# Side-chain swaps in a minibinder against an Aspergillus thioesterase domain-containing protein

The target was a thioesterase domain-containing protein from Aspergillus.

Target sequence: MSTSPVANHPLTRCLRSNPALTETTLYSDLPPTIRHSKDRYTLLDADKIASFPLIFWDPSSKSSTMIFHLGPSLSGYPGLVHGGVLATLLDEGFATALFKADPTRVPLTVDLNIRYRKAAPTGEVYALWASVHDADEDAAKVTGWIELLGTDADLAGDLNGERVVVSAEASFKWVRPVGI

Starting binder: DIAKWIAERHKDFFTKYHKTSARAGEKIIYRLDKLEEEGNPPTKEEANEIAEKYIEKAKKAMQ

Co-folded model of the target and the binder:
Amino acid sequence: MSTSPVANHPLTRCLRSNPALTETTLYSDLPPTIRHSKDRYTLLDADKIASFPLIFWDPSSKSSTMIFHLGPSLSGYPGLVHGGVLATLLDEGFATALFKADPTRVPLTVDLNIRYRKAAPTGEVYALWASVHDADEDAAKVTGWIELLGTDADLAGDLNGERVVVSAEASFKWVRPVGI
Amino acid sequence: DIAKWIAERHKDFFTKYHKTSARAGEKIIYRLDKLEEEGNPPTKEEANEIAEKYIEKAKKAMQ
């Protein structure tokens, strides 16, 4: 049994009880020889993101939830997660949602429009929520946000977006994964 | 155990995929865990009362 704050988090346990969702980890679809390269996972470290984020996918709504802990070495200003790290997570989470929607193609980011809404303390568990929109043969759009998970937070405040630290919308273009 | 019983009892609410349903479920599990940590494991009736309060709040927020 994992003692990870991500694996034991009440949100993780709630999502695991929903049979409509599938659970994976970030990058779990990569070939084994690539998955183990530390150079590809520069944010994965004991004091950064200590374990691969968990991903829950809902195919009916084309949406995903990514759950992760942001450690102290991800700070920009002391105690606060660097804004560039949040942007990287948004890009990764949105691309992952598109890959779940169509695993035969590679999504390439065209634009990523970010609104930084609140400071994001390090040492906390976060959720990234992504929804795929307007997908066609050439392109897709994704919207979503990263929110701080509060164990004692009021539900109404959470539903009103009071814990959202960053929100975004993005456009992607599809590229065939078969390299020529 | 009790969380699974609650999920089944309210499965129409919890099988709809929403941010709202997931966040309500999170709060319910948090509250049940806290009661257990305090040495006061809830009965099924007590757990269901907690669940219904969060479900009702979530439904109102979706209106």

All structures and binding outcomes described here were computed, and none was measured.

Candidate 1. Ala58Lys replaced a small residue in the binder's fourth helix that only grazed the target's Leu155 and Leu159. Predicted affinity was far lower than for the reference, meaning the best design so far, here the starting binder. No reliable bound arrangement emerged. A long, charged side chain may have been hard to accommodate beside the leucines.

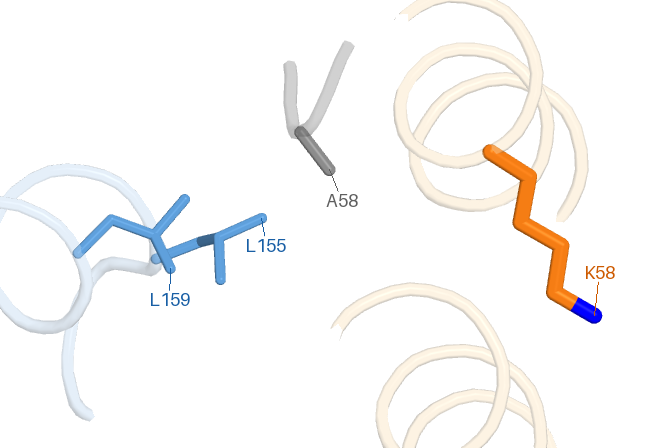
Ala58Lys, overlaid on the reference pose near target Leu155 and Leu159, with the old side chain gray, the new one orange and target residues blue. Each close-up shows one of several predicted models, with close polar atoms joined by dashes; the text counts only contacts that most of the models share.

Candidate 2. His18Phe changed a third-helix residue that had no persistent contact with the target. The swap was predicted to improve binding and became part of the reference. Phe18 lay against the target's Leu21, Asp58, Ser63, Ser64, Thr65 and Trp129. The nonpolar ring probably settled onto this largely β-strand surface more readily than the more polar histidine.

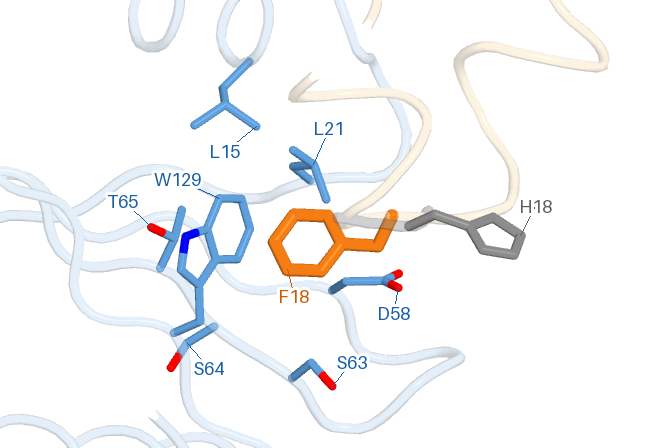
His18Phe with target Leu21, Asp58, Ser63, Ser64, Thr65 and Trp129.

Candidate 3. Lys19Tyr altered the next residue, which rested on the target's Trp129 and Trp145. It came out ahead in the prediction and was carried forward. Tyr19 kept the tryptophan contacts, reached target Leu159 and Glu147, and hydrogen-bonded to the glutamate. Tyrosine seemed to suit a mixed site, offering a ring to the hydrophobic residues and a hydroxyl to the carboxylate.

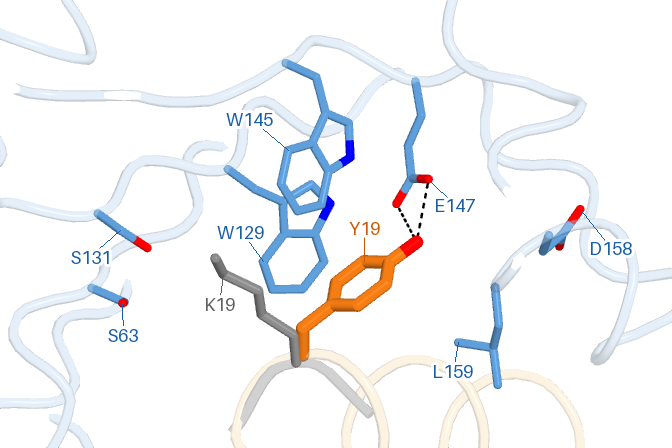
Lys19Tyr with target Trp129, Trp145, Glu147 and Leu159.

Candidate 4. Ile29Asp replaced a third-helix side chain nestled against Pro10, Arg13 and Cys14 of a target helix. The calculation strongly disfavored it, and the reference stood. The binder could not be placed with confidence. Despite the nearby arginine, aspartate probably lost hydrophobic contact and brought a charge that was costly to bury.

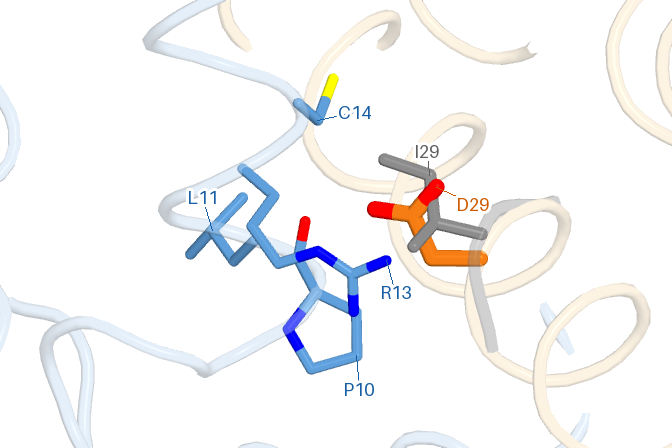
Ile29Asp, overlaid on the reference pose near target Pro10, Leu11, Arg13 and Cys14.

Candidate 5. Thr20Ile+Lys27Ala changed two third-helix residues. Thr20 touched the target's Leu159, while Lys27 lay on Leu155, formed a salt bridge with Asp158 and hydrogen-bonded to the backbone of Gly150 and Ala153. The pair was predicted to impair binding and was dropped. Ile20 still met Leu159, but Ala27 made only nonpolar contact with target Ala153 and Ala156, and binder Arg23 also lost its bridge to Asp158. The missing charge pairs were a plausible cause, although neither swap was tested alone.

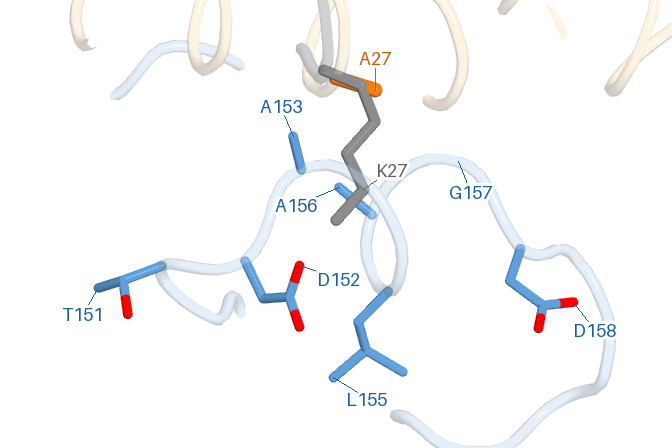
Lys27Ala with target Ala153, Leu155, Ala156 and Asp158.

Candidate 6. Asp33Tyr exchanged a third-helix residue that formed a salt bridge with the target's Arg13. Predicted affinity was essentially unchanged, so the reference kept aspartate. Tyr33 leaned on target Pro10 and Arg13 and hydrogen-bonded to the Asn8 backbone, while binder Asp1 took up a bridge to Arg13. These gains may have balanced the loss.

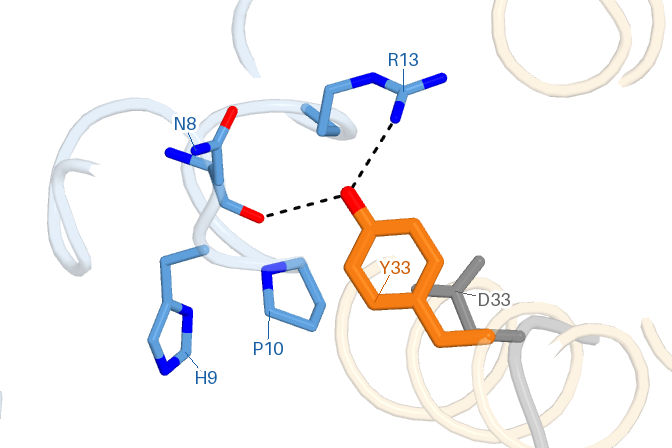
Asp33Tyr with target Asn8, His9, Pro10 and Arg13.

Candidate 7. Tyr30Phe removed the hydroxyl from a third-helix ring that rested on the target's Thr151. It came out level in the prediction and was not retained. Phe30 touched Thr151, Asp152 and Ala153 in the same target loop, suggesting that the hydroxyl had contributed little.

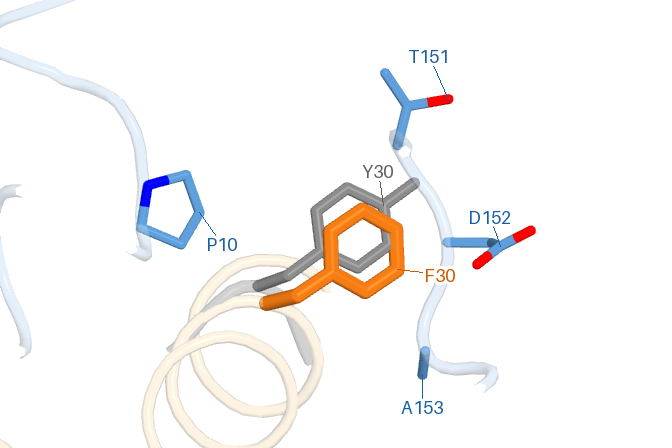
Tyr30Phe with target Pro10, Thr151, Asp152 and Ala153.

Candidate 8. Ser21Ile enlarged a third-helix residue that only brushed the target's Cys14. The calculation disfavored the swap, and serine stayed. Ile21 found no lasting partner, and the backbone hydrogen bond between binder Phe14 and target Asn18 disappeared. The branched side chain may have disturbed the local fit without adding useful contact.

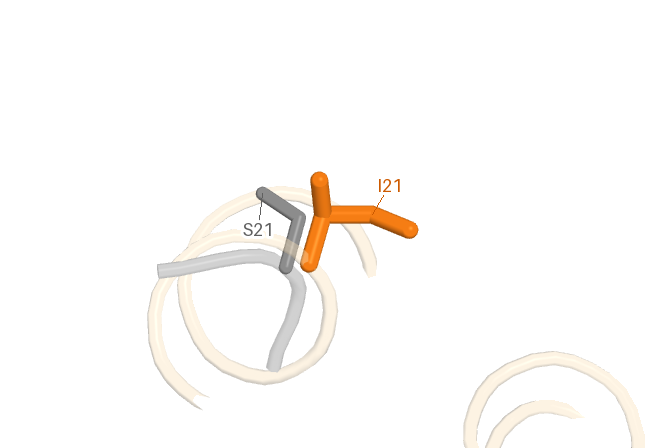
Ser21Ile, with no target residue near enough to be drawn.

Candidate 9. Glu26Leu replaced a third-helix residue lying against the target's His9, Pro10 and Leu11. It came out far behind in the prediction and was discarded. Leu26 retained Pro10 and Leu11 but lost His9. Farther away, binder Tyr19 parted from target Glu147, and binder Thr20 from target Leu159. Glutamate may have provided a polar partner for the histidine and helped seat the whole helix.

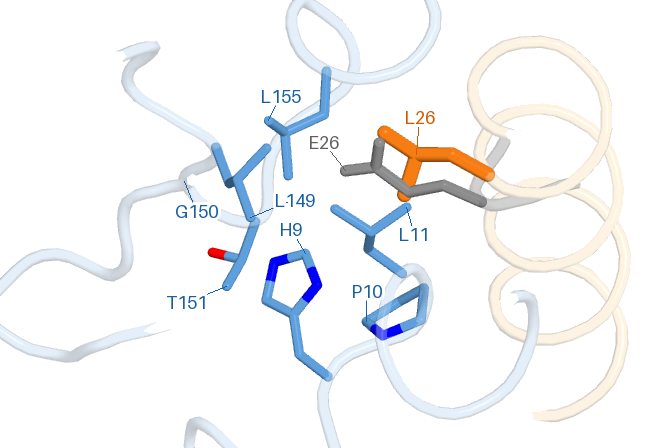
Glu26Leu with target His9, Pro10, Leu11 and Leu155.

Candidate 10. Lys4Glu+Tyr19Phe altered a first-helix lysine with no regular target contact, together with the tyrosine that touched the target's Trp129, Trp145 and Leu159 and hydrogen-bonded to Glu147. Predicted affinity was lower, and neither swap was kept. Glu4 just reached target Ser17, while Phe19 held only the tryptophans. Loss of the hydroxyl's bond was the likelier explanation, but an effect of Glu4 could not be excluded.

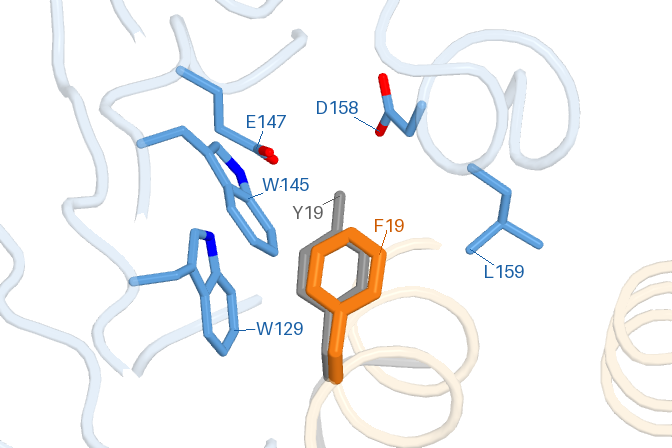
Tyr19Phe with target Trp129, Trp145, Glu147 and Leu159.

Candidate 11. Ala3Thr changed a first-helix residue that had no consistent contact with the target. The calculation neither favored nor disfavored it, leaving the reference as it was. Thr3 skimmed the target's Ser17, apparently too lightly to matter.

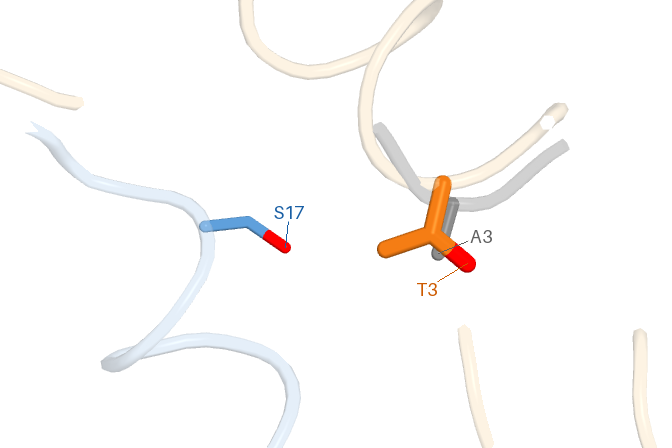
Ala3Thr with target Ser17.

Candidate 12. Ala24Phe+Lys27Ile put hydrophobic side chains at two third-helix positions. Ala24 grazed the target's Leu155, and Lys27 touched that leucine while bonding to Asp158 and the backbone of Gly150 and Ala153. The combination was predicted to impair binding severely and was set aside. The binder shifted, Phe24 found no stable contact, and Ile27 lay on target Leu155, Asp158 and Leu159 without polar bonds. Binder Tyr19 and Thr20 both left Leu159. Added bulk, the missing lysine or both could have been responsible.

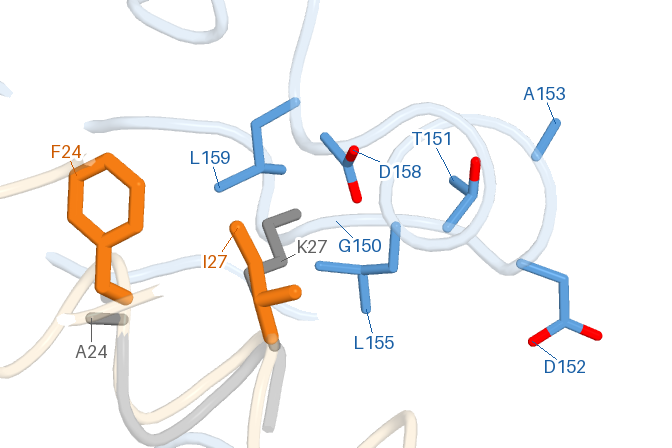
Ala24Phe+Lys27Ile with target Gly150, Ala153, Leu155, Asp158 and Leu159.

Candidate 13. Tyr19Asp replaced the ring that spanned the target's Trp129, Trp145 and Leu159 and bonded to Glu147. Predicted affinity was much lower, so tyrosine remained. Asp19 touched only Trp129, and binder Arg23 lost its salt bridge to target Asp158. The short side chain probably left the tryptophans poorly covered while bringing negative charge toward Glu147.

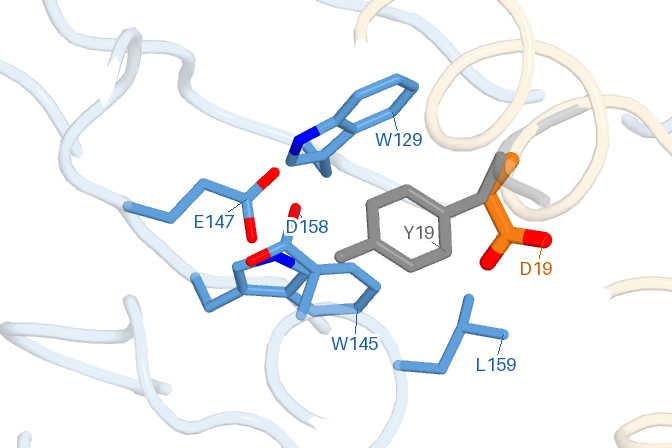
Tyr19Asp with target Trp129, Trp145, Glu147 and Asp158.

Candidate 14. Phe18Glu+Glu26Lys changed the ring seated on the target's Leu21, Asp58, Ser63 to Thr65 and Trp129, along with the glutamate beside His9, Pro10 and Leu11. The pair came out far behind in the prediction and was not adopted. No dependable complex was obtained. An acid near target Asp58 or a reversed charge near His9 might each have been harmful, and their effects could not be separated.

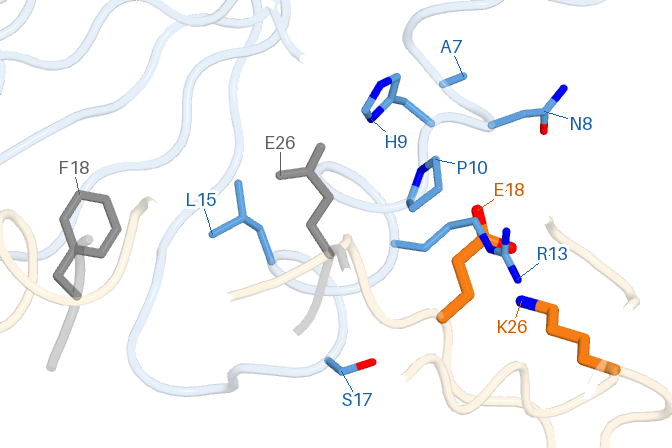
Phe18Glu+Glu26Lys, overlaid on the reference pose, with target His9, Pro10, Arg13 and Leu15.

Candidate 15. Ala3Phe+Tyr30Arg replaced the alanine that lacked a target partner and the tyrosine that rested on the target's Thr151. The calculation favored the pair, which formed the new reference. Phe3 lay against target Cys14 and Ser17. Arg30 touched target Pro10, Thr151 and Ala153 and hydrogen-bonded to His9 and the backbone of Gly150, Thr151 and Asp152. Phenylalanine plausibly reached farther than threonine had, and arginine's guanidinium group suited the loop's backbone carbonyls. Neither swap could be credited alone.

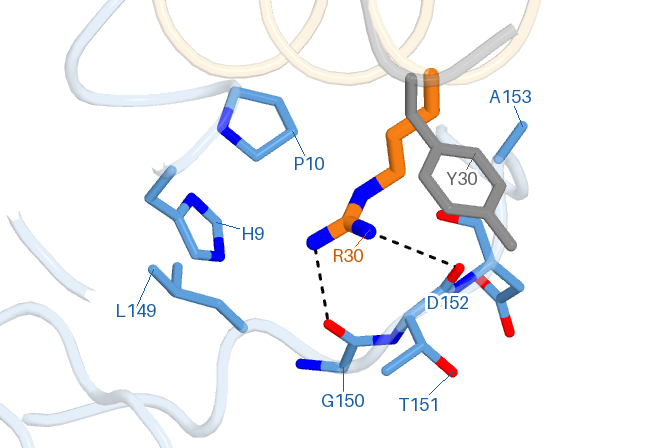
Tyr30Arg with target His9, Pro10, Gly150, Thr151, Asp152 and Ala153.

Candidate 16. Arg31Lys shortened a third-helix side chain that touched the target's Ala153. Predicted affinity stayed about the same, and the reference kept arginine. Lys31 made no sustained contact, which suggested that the original one had mattered little.

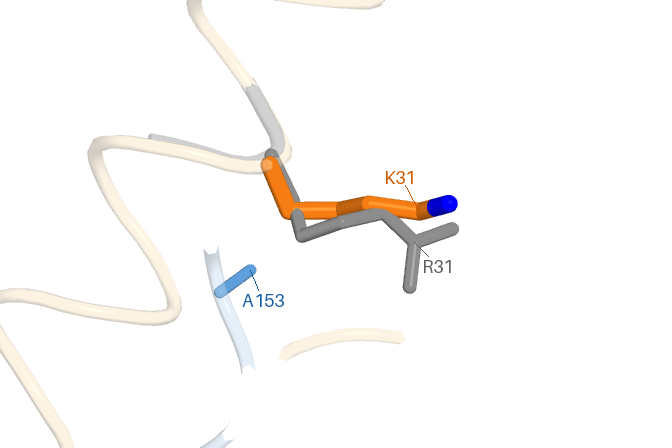
Arg31Lys with target Ala153.

The best design overall was candidate 15, carrying Ala3Phe+His18Phe+Lys19Tyr+Tyr30Arg. Its interface was modelled with confidence, and its predicted affinity was far higher than that of the starting binder.

Final binder: DIFKWIAERHKDFFTKYFYTSARAGEKIIRRLDKLEEEGNPPTKEEANEIAEKYIEKAKKAMQ

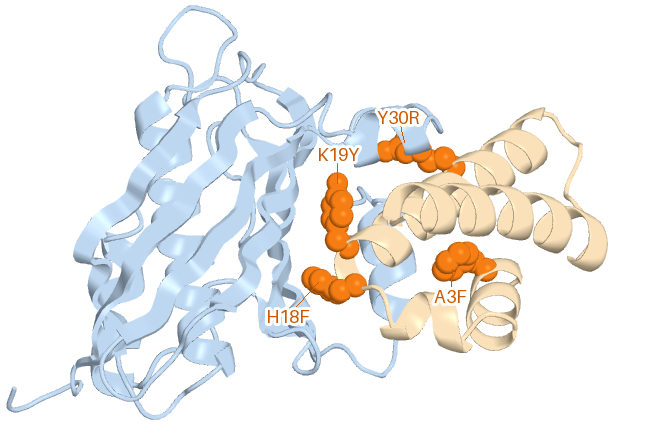
The final complex, with the target pale blue, the binder pale orange and the side chains that differ from the start as orange spheres.

The predictions favored a binder whose third helix carried most of the interface. They preferred a nonpolar ring at binder position 18, against target Leu21 and Trp129, and tyrosine at 19, covering the tryptophans and bonding to Glu147. Along the target's Pro10 helix, they favored keeping glutamate at 26 and hydrophobic isoleucine at 29. Positive residues at binder positions 23 and 27 paired with target acids, including Asp158, although neither was tested alone. Arginine at 30, bonding to the loop backbone, and phenylalanine at 3 were favored as a pair, while positions 31 and 33 tolerated the swaps tried.

The calculations argued against aspartate at binder positions 19 and 29, leucine at 26, isoleucine at 21 and lysine at 58. Paired swaps that removed Phe18 or Lys27 were also disfavored. Hydrophobic bulk appeared useful only where it reached a target surface and left the existing polar bonds intact.